# Fv design review: a Monosporascus RanBP2-type domain-containing protein

Target, a RanBP2-type domain-containing protein from unclassified Monosporascus (possibly a single domain of it): MAEEPIRNATKHWACMGPVGDSRCQAGNDIADVRCRKCQKERGEGDEALANDAYGHKIGTFKTRDTVEYDYTAAGNQVNGGPQANGT

Starting Fv, numbered sequentially along each chain: VH: QVQLQQSGPELVRPGVSVKISCKGSGYTFTKYKIHWVKQSHAESLEWIGVIDPDEGGTNYNQKFKDKATMTVDISSSTAYLELARLTSEDSAIYYCARFDFGIRSFDYWGQGTLVTVSS VL: DIVMTQTPKFLLVSAGDKVTITCKASQSVDTFLTWYQQKPGQSPKLLIYYASDRHAGVPDRFTGSGYGTDFTFTISTVQAEDLAVYFCQQSKNKPATFGGGTKVEIK

Computed backbone of the complex, before any changes:
């Protein structure tokens, strides 16, 4: 729904661009705007990843520098999200 | 030439603690999180937890939070796993593994440290 | 925890045979499914990540497929050096969990 700037806690992103008949899926440092695997610039449809144990999806990029974060209560909690922790 | 070199085997009595080391080389140590995995049998692998060497942050499997303590020494590029109050159930091979966010998998593993708890 | 049920537990095959291993998750893990090989006396080695992507240097005879709960790992023409235990692992939800392994032996 609402996009916002990349949060400081978001340290990685996944490229979801096409590579042949599939998607790239490569993870990248948030500071790198070009995918390390396919060299495409970060943009709409790429994924913001949690800085946690395994890097699960927490949002979808709408532009190179903006993300629509997924604030569901149980699955995709972003660091410091107030609703899921209550603390 | 990425390598994770673990400390040697440990034979210990019940009730003591052991501290296993995992030295990373051939890469920028602070750019990769280190995970620990317990192998009790040839077919029994369990995730213990993860430590972020850059910030020192940890996250544990709930099963191991009262057993395991993970630390890191950036200056020596070494991660540590301390196992407390050992019992025979803690006898296992313990691995460190590097997590690559690019592929979201463990791309390199240490050689394993055998811990044997004898009564 | 997500339970990973891996079948079969054991295969005895001849060199050149096709090996098929199945891994089923108790709930969806999307594509966050990894396959490891563990040869006797060695640590696990990464073969396949994101369910179907081969890690660098992994031969083409190793393939993976699947999404969600049902995953398949295949060795198209098994070779003597493929004697190992093979594990699937999910990393969708904490704690990451492993399948029970499949021991592949070559006659």
């Amino acid at each position: 729904m609402a996009e916002e700037p990349i949060r400081n806690a978001t340290k990685h992103w996944a490229c979801m661009g096409p590579v042949g008949d599939s998607r790239c899926q490569a993870g990248n440092d948030i500071a790198d705007v070009r995918c390390r695997k396919c060299q495409k610039e970060r943009g709409e449809g790429d994924e913001a990843l949690a800085n946690d144990a395994y890097g699960h999806k927490i949002g979808t990029f709408k532009t190179r520098d903006t993300v629509e974060y997924d604030y569901t209560a149980a699955g995709n909690q972003v660091n410091g999200g107030p609703q899921a922790n209550g603390t | 030439q990425v390598q994770l070199q673990q400390s040697g085997p440990e034979l210990v009595r019940p009730g003591v603690s052991v501290k296993i080391s995992c030295k990373g080389s051939g890469y920028t140590f602070t750019k990769y999180k280190i995970h620990w995995v317990k192998q009790s049998h040839a077919e029994s692998l369990e995730w213990i937890g993860v430590i972020d060497p850059d910030e020192g942050g940890t996250n544990y499997n709930q099963k191991f939070k009262d057993k395991a303590t993970m630390t890191v020494d950036i200056s020596s590029s070494t991660a540590y796993l301390e196992l407390a109050r050992l019992t025979s159930e803690d006898s296992a091979i313990y691995y460190c593994a590097r997590f690559d966010f690019g592929i979201r998998s463990f791309d390199y593993w240490g050689q394993g440290t055998l811990v044997t708890v004898s009564s | 925890d997500i339970v990973m049920t891996q079948t079969p537990k054991f295969l005895l095959v001849s060199a050149g045979d096709k090996v098929t291993i199945t891994c089923k998750a108790s709930q969806s893990v999307d594509t966050f499914l990894t396959w490891y090989q563990q040869k006797p006396g060695q640590s696990p080695k990464l073969l396949i990540y994101y369910a179907s992507d081969r890690h660098a240097g992994v031969p083409d005879r190793f393939t993976g497929s699947g999404y969600g709960t049902d995953f398949t790992f295949t060795i198209s023409t098994v070779q003597a050096e493929d004697l190992a235990v093979y594990f699937c692992q999910q990393s969708k939800n904490k704690p990451a969990t492993f399948g029970g392994g499949t021991k592949v032996e070559i006659k």

All structures and binding effects were computed, and none has been tested experimentally.

## Trial 1: VH 33 and 102

The starting design, the initial reference, received serine in place of VH Lys33 and leucine in place of VH Gly102. Lys33 had hydrogen-bonded to target Asn51 and the Asp52 backbone, and Gly102 to target Gly27, backbone to backbone. The variant was predicted to have much lower affinity. It had no reliable pose, leaving the cause unresolved.

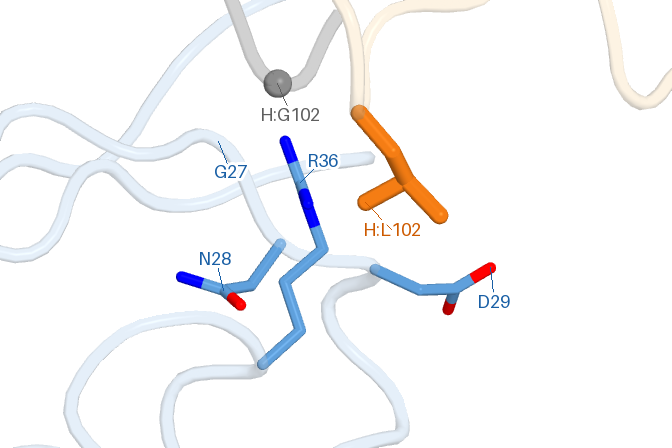
Leucine in place of VH Gly102 near target Gly27 and Arg36, with the old residue gray, the new orange and the target blue. Each close-up shows one of several predicted models, with close polar atoms joined by dashes; the text goes by what most predictions agree on, which may be fewer bonds.

## Trial 2: VH 102, VL 31 and 53

This trial put alanine in place of VH Gly102, aspartate in place of VL Thr31 and glutamate in place of VL Asp53. Gly102 had bonded to target Gly27 and Thr31 to Gln25, while Asp53 grazed target Gln25 and Lys37. Applied to the reference, the mutations strongly disfavored predicted binding. No dependable pose emerged to explain why.

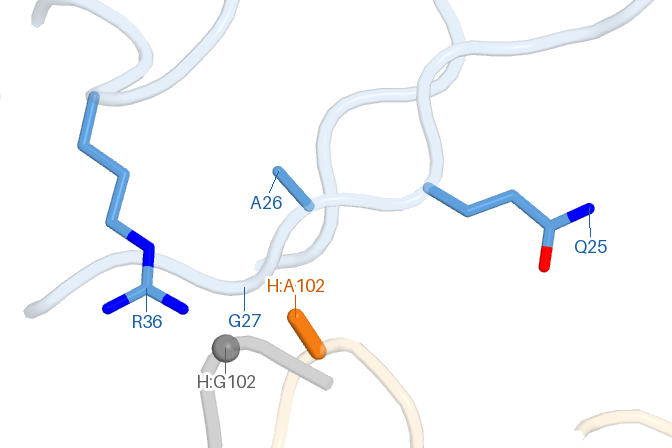
Alanine in place of VH Gly102, with target Gln25, Gly27 and Arg36.

## Trial 3: VH 33, VL 94

Arginine went in place of both VH Lys33, the partner of target Asn51 and Asp52, and VL Lys94, which brushed target Tyr54. Modeled binding was far down against the reference. Arg33 kept the hydrogen bonds, but the pose shifted, bringing target Pro82 against VH Arg33, Val50 and Asp52. The bulkier arginines may have fitted the original arrangement poorly despite conserving charge.

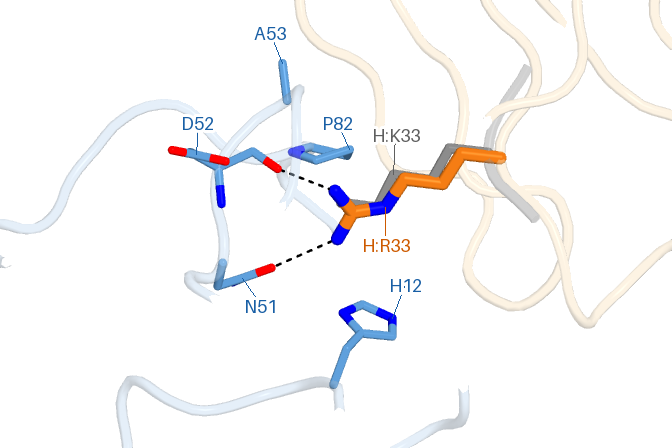
Arginine in place of VH Lys33 near target Asn51, Asp52 and Pro82, with the old binder overlaid on the new pose.

## Trial 4: VH 33, VL 96

The mutations were tyrosine in place of VH Lys33, beside target Asn51 and Asp52, and proline in place of VL Ala96, which lay against target Tyr54 and bonded to it through its own backbone. Predicted binding afterward was greatly reduced. No pose could be trusted. Proline lacks a backbone NH and might have broken that bond, though the tyrosine could also have been responsible.

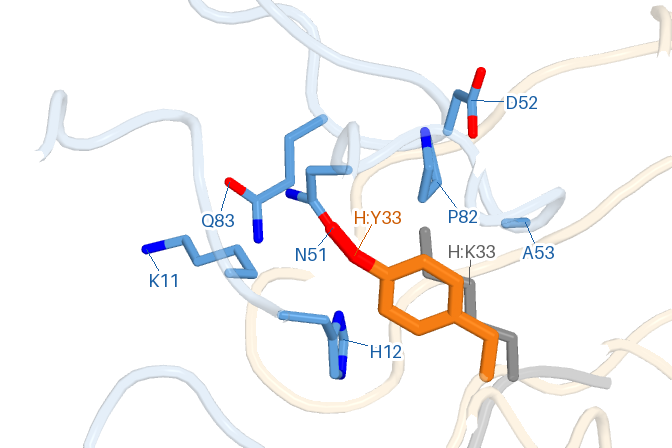
Tyrosine in place of VH Lys33, with target Asn51, Asp52 and Ala53.

## Trial 5: VH 99, VL 31

Leucine went in place of VH Phe99, which packed against target Tyr54, and isoleucine in place of VL Thr31, which hydrogen-bonded to target Gln25. Swapped into the reference, the pair impaired computed binding. Both still touched their partners, but isoleucine could not hydrogen-bond, and VH His35 lost its bond to the target Ala53 backbone. Losing these polar contacts or the aromatic ring plausibly cost more than the new packing elsewhere returned.

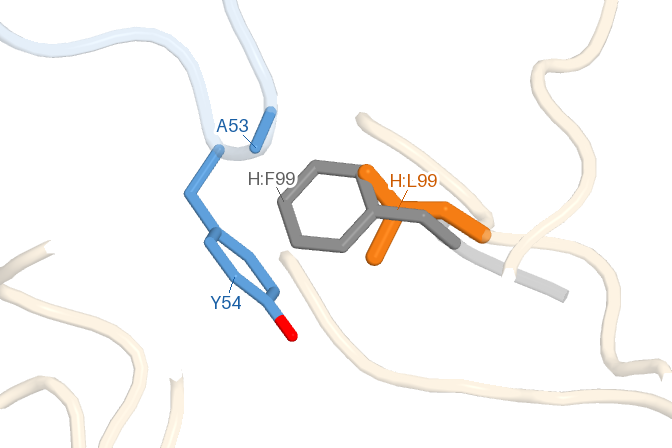
Leucine in place of VH Phe99, with target Ala53 and Tyr54.

## Trial 6: VH 99 and 102, VL 94

This trial put tryptophan in place of VH Phe99 and tyrosine in place of both VH Gly102 and VL Lys94. Phe99 had rested on target Tyr54, Lys94 had skimmed it, and Gly102 had bonded to target Gly27. The variant was expected to lose a great deal of affinity. Yet Tyr102 reached target Ala26, Arg36 and Lys37, and Tyr94 covered target Asp52 through His56. VH His35 again lost its bond to target Ala53. Crowding was possible, but the contacts did not explain so large a drop.

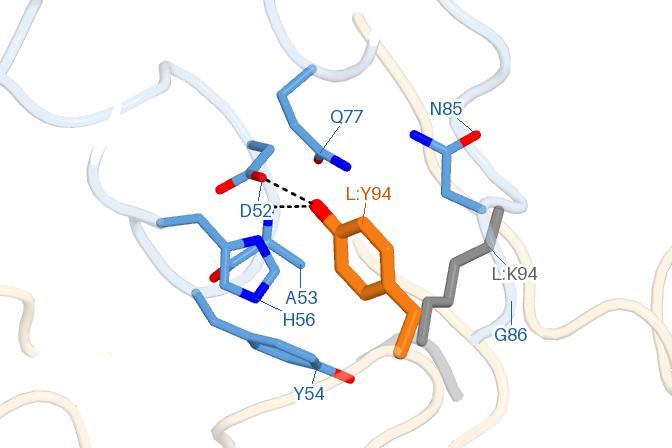
Tyrosine in place of VL Lys94, with target Asp52, Ala53, Tyr54 and His56.

## Trial 7: VH 33, VL 94

Phenylalanine went in place of VH Lys33, which bonded to target Asn51 and Asp52, and threonine in place of VL Lys94, at the edge of target Tyr54. Together they favored binding in the model, and the variant became the reference. Phe33 packed against Asn51 and Asp52, while Thr94 still only grazed Tyr54. Packing may have substituted for the hydrogen bonds, or a compact, uncharged residue may have suited position 94.

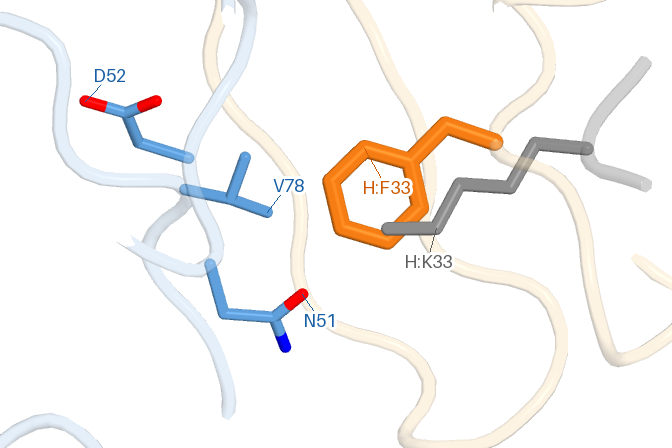
Phenylalanine in place of VH Lys33, with target Asn51 and Asp52.

## Trial 8: VH 106, VL 96

The mutations were leucine in place of VH Phe106, which had no stable target contact, and glycine in place of VL Ala96, which packed against and bonded to target Tyr54. Predicted binding was up against the reference, and both were carried forward. Gly96 kept the backbone bond, though it and VH Trp47 stopped packing against Tyr54. Leu106 stayed off the target. The smaller residues may have let the loops settle better, but no new contact accounted for the gain.

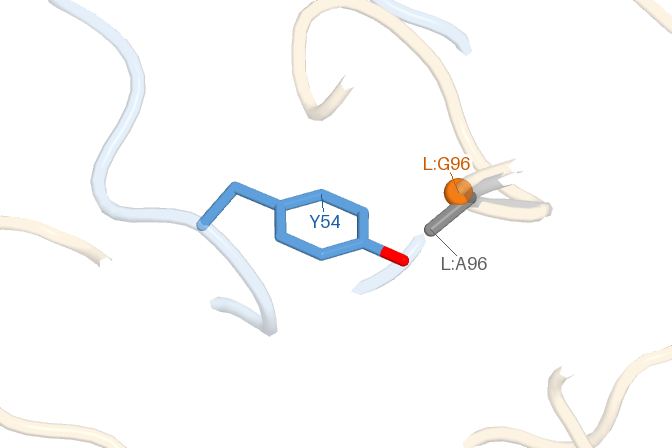
Glycine in place of VL Ala96 beside target Tyr54, with the old binder overlaid on the new pose.

## Trial 9: VH 99 and 102

Leucine went in place of VH Phe99, then against target Ala53 and Tyr54, and alanine in place of VH Gly102, bonded to target Gly27. Computed binding afterward was sharply reduced. Ala102 kept its bond and reached target Arg36, but Leu99 lost Ala53, and VH Arg104 stopped packing against target Leu49 and Gly55. With trial 5, this suggested that leucine filled position 99 poorly, although it was never tested alone.

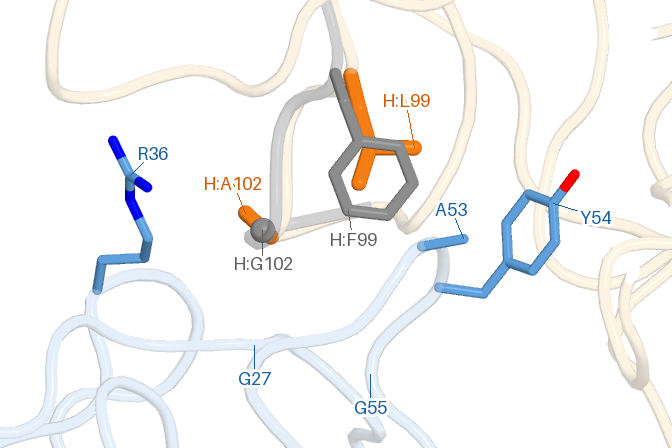
Leucine in place of VH Phe99 and alanine in place of VH Gly102, with target Gly27, Arg36, Ala53 and Tyr54.

## Trial 10: VH 33, 102 and 103

This trial put lysine in place of VH Phe33, leucine in place of VH Gly102 and glycine in place of VH Ile103. Phe33 had lain against target Asn51 and Asp52, Gly102 had bonded to target Gly27, and Ile103 had no lasting contact. The set boosted predicted binding and became the reference.

Lys33 retained the packing and hydrogen-bonded to target Asn51, as did VH Asp52. Leu102 kept the Gly27 bond and packed against target Arg36, while VH Phe101 gained its own backbone bond to Gly27. Some contacts were lost, including that of VH His35 with the target Ala53 backbone. Flexibility at Gly103 may have helped CDR-H3 accommodate leucine, which had fared badly in trial 1 with different neighbors and serine at 33.

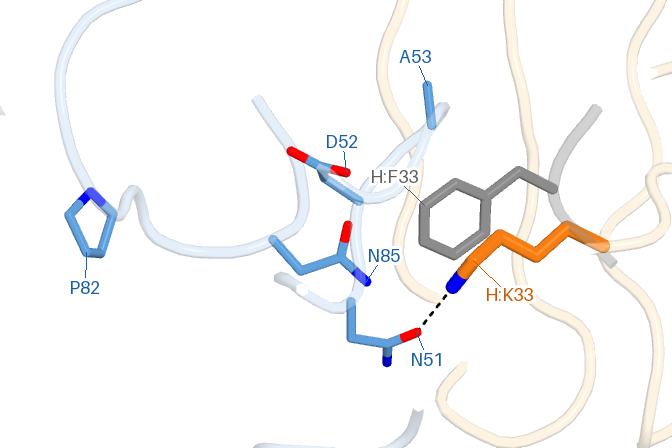
Lysine in place of VH Phe33, with target Asn51, Asp52 and Ala53.

## Trial 11: VH 102, VL 93

Tryptophan went in place of VH Leu102, which met target Gly27 and Arg36, and leucine in place of VL Asn93, which lightly touched target Tyr54 and Val78. The variant's modeled affinity was much lower. Trp102 kept those contacts and added target Lys37, while Leu93 only brushed Tyr54. No major contact loss explained the result, though the indole may have been too bulky.

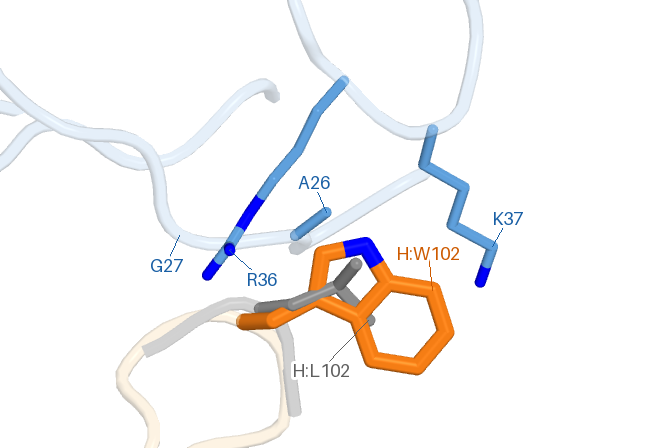
Tryptophan in place of VH Leu102, with target Gly27, Arg36 and Lys37.

## Trial 12: VH 50, VL 50 and 91

The mutations were phenylalanine in place of VH Val50, arginine in place of VL Tyr50 and leucine in place of VL Ser91. The old residues had packed against target Ala53, Gln25 and Tyr54, respectively, with Tyr50 also bonding to the Gln25 backbone. Applied to the reference, they heavily disfavored predicted binding. The pose moved, Arg50 scarcely reached Gln25, and VH Asp52 lost target Asn51. Phe50 and Leu91 kept their partners, but their bulk may have displaced the target.

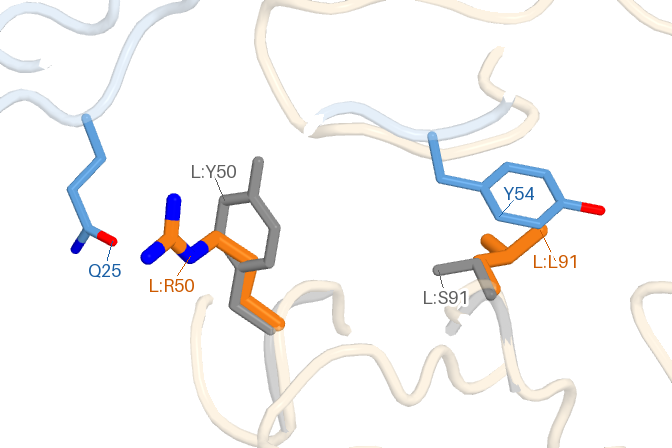
Arginine in place of VL Tyr50 and leucine in place of VL Ser91 near target Gln25 and Tyr54, with the old binder overlaid on the new pose.

## Trial 13: VH 102, VL 53

Alanine went in place of VH Leu102, against target Gly27 and Arg36, and glutamate in place of VL Asp53, which by then formed a salt bridge with target Lys37. Computed binding was far down against the reference. Both kept those contacts, but packing was lost between VH Phe101 and target Gly27, and between VL Thr31 and target Gln25. The smaller alanine may have supported this patch less well.

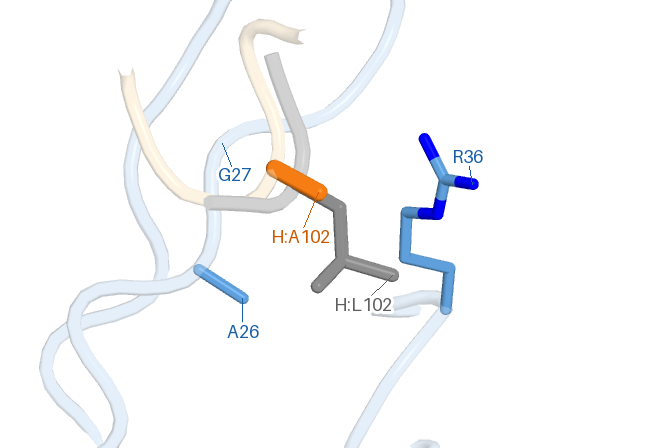
Alanine in place of VH Leu102, with target Ala26, Gly27 and Arg36.

## Trial 14: VH 58, VL 93

Asparagine went in place of VH Thr58, which had no persistent target contact, and leucine in place of VL Asn93, on the fringe of target Tyr54 and Val78. Predicted binding was essentially unchanged, and the reference stayed. Asn58 remained unengaged and Leu93 grazed Tyr54. This apparent tolerance of Leu93 pointed to tryptophan as the likelier problem in trial 11.

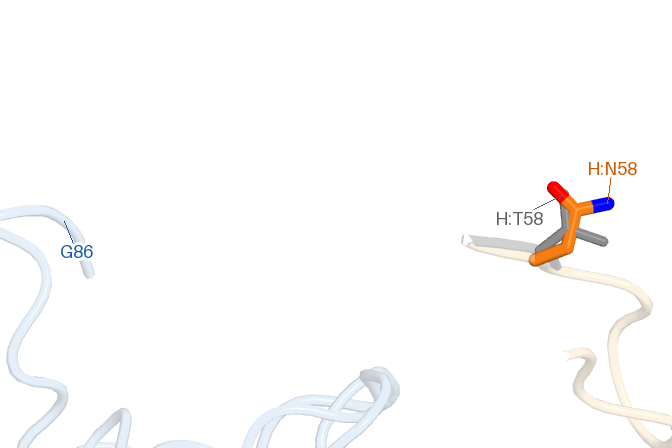
Asparagine in place of VH Thr58, with target Gly86.

## Trial 15: VL 50, 53 and 93

This trial put asparagine in place of VL Tyr50, arginine in place of VL Asp53 and glycine in place of VL Asn93. Tyr50 had held target Gln25, Asp53 had paired with target Lys37, and Asn93 had skimmed target Tyr54 and Val78. The changes severely impaired modeled binding. In a shifted pose, Asn50 made only glancing contact and Arg53 bonded to the target Arg23 backbone. Losing the ring and reversing the charge beside Lys37 were both plausible causes.

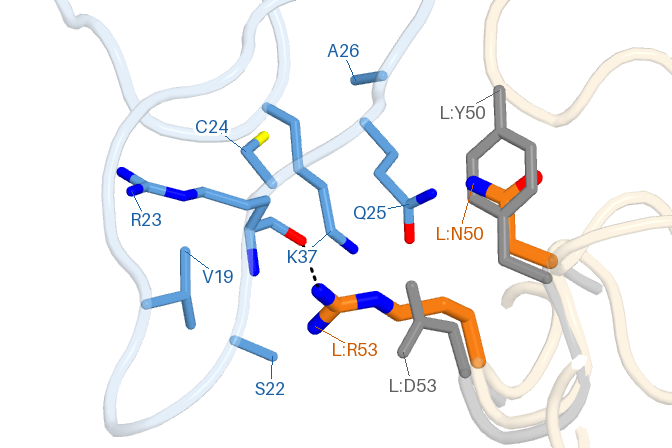
Asparagine in place of VL Tyr50 and arginine in place of VL Asp53, with target Arg23, Gln25 and Lys37.

## Trial 16: VL 50 and 53

Proline went in place of VL Tyr50 and tyrosine in place of VL Asp53, the partners of target Gln25 and Lys37, respectively. The variant was predicted to have far lower affinity. Pro50 hardly touched Gln25, and Tyr53 found no stable partner. Hydrogen bonds gained elsewhere apparently could not make up for losing these CDR-L2 contacts.

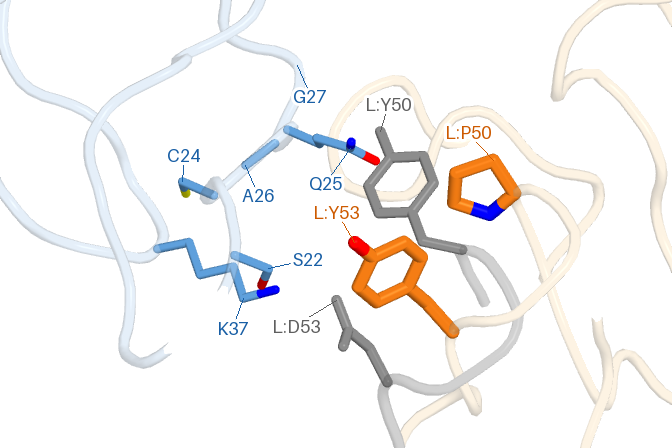
Proline in place of VL Tyr50 and tyrosine in place of VL Asp53, with target Gln25 and Lys37.

## Trial 17: VH 102, VL 94

The mutations were alanine in place of VH Leu102, at target Gly27 and Arg36, and asparagine in place of VL Thr94, which by then packed against target Tyr54. They strongly disfavored computed binding. Both kept their contacts, but VH Phe101 and VL Thr31 lost the same packing as in trial 13. That recurrence implicated the shared alanine without clearing the asparagine.

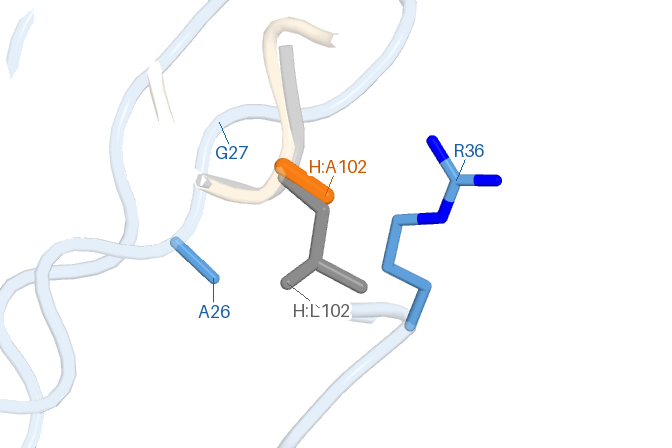
Alanine in place of VH Leu102, with target Ala26, Gly27 and Arg36.

## Trial 18: VH 102 and 104

Asparagine went in place of VH Leu102 and serine in place of VH Arg104. Leu102 had engaged target Gly27 and Arg36, while Arg104 lay against target Leu49 and bonded to the Tyr54 and Gly55 backbones. Predicted binding was far down against the reference. No credible pose was obtained, though serine was probably too short to stand in for arginine.

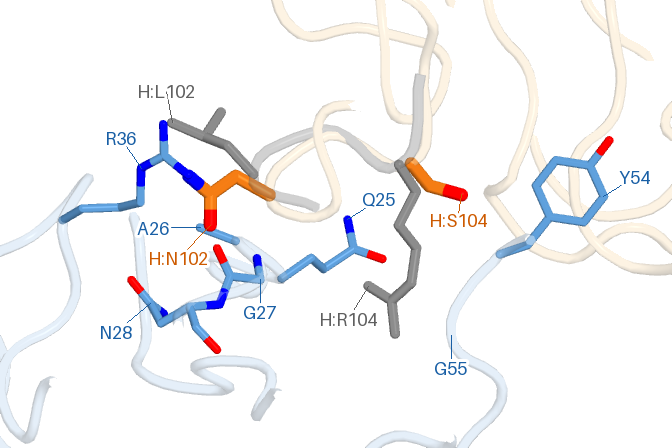
Asparagine in place of VH Leu102 and serine in place of VH Arg104 near target Gly27, Arg36, Tyr54 and Gly55, with the variant overlaid on the earlier pose.

## Final design

The best design came from trial 10: VH: QVQLQQSGPELVRPGVSVKISCKGSGYTFTKYKIHWVKQSHAESLEWIGVIDPDEGGTNYNQKFKDKATMTVDISSSTAYLELARLTSEDSAIYYCARFDFLGRSLDYWGQGTLVTVSS VL: DIVMTQTPKFLLVSAGDKVTITCKASQSVDTFLTWYQQKPGQSPKLLIYYASDRHAGVPDRFTGSGYGTDFTFTISTVQAEDLAVYFCQQSKNTPGTFGGGTKVEIK

It differed from the start by VH Leu102, Gly103 and Leu106 and VL Thr94 and Gly96, with VH position 33 back at lysine. Its predicted binding was far better than the start's, and its interface was modeled with confidence.

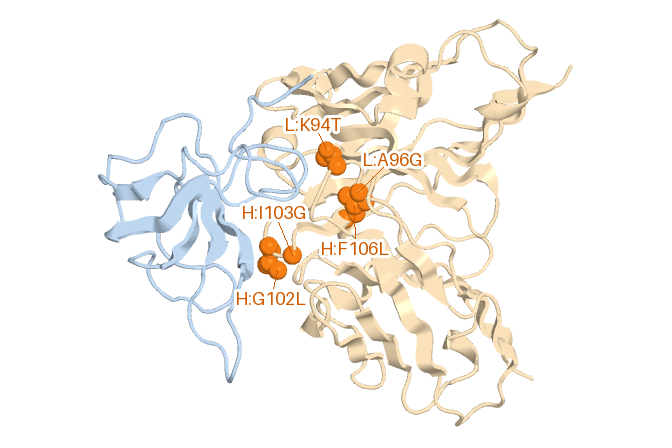
The final complex, with the target pale blue, the binder pale orange and side chains differing from the start as orange spheres.

## What the target wants

The predictions favored enclosing target Tyr54 with VH His35, Trp47 and an aromatic Phe99, plus small residues at VL 91, 94 and 96, the last supplying a backbone hydrogen bond. Nearby, VH Val50 met target Ala53, and VH Lys33 and Asp52 bonded to target Asn51, although phenylalanine also served at 33.

In CDR-H3, they favored backbone bonds from Phe101 and Leu102 to target Gly27, a mid-sized hydrophobic side chain at 102 followed by glycine, and the long Arg104 reaching target Leu49, Tyr54 and Gly55. Target Gln25 was best served by VL Tyr50 and Thr31, which combined packing with hydrogen bonding. Opposite charges completed the modeled interface: VH Asp100 with target Arg36, VL Asp53 with target Lys37, and VH Lys31 with target Asp29.

The predictions argued against added bulk around target Tyr54, proline at VL 96, alanine or large aromatics at VH 102, shortening VH Arg104, and replacing VL Tyr50 or Asp53. Extra contacts alone did not ensure better predicted binding. Because every trial combined mutations, each single-position preference remained an inference.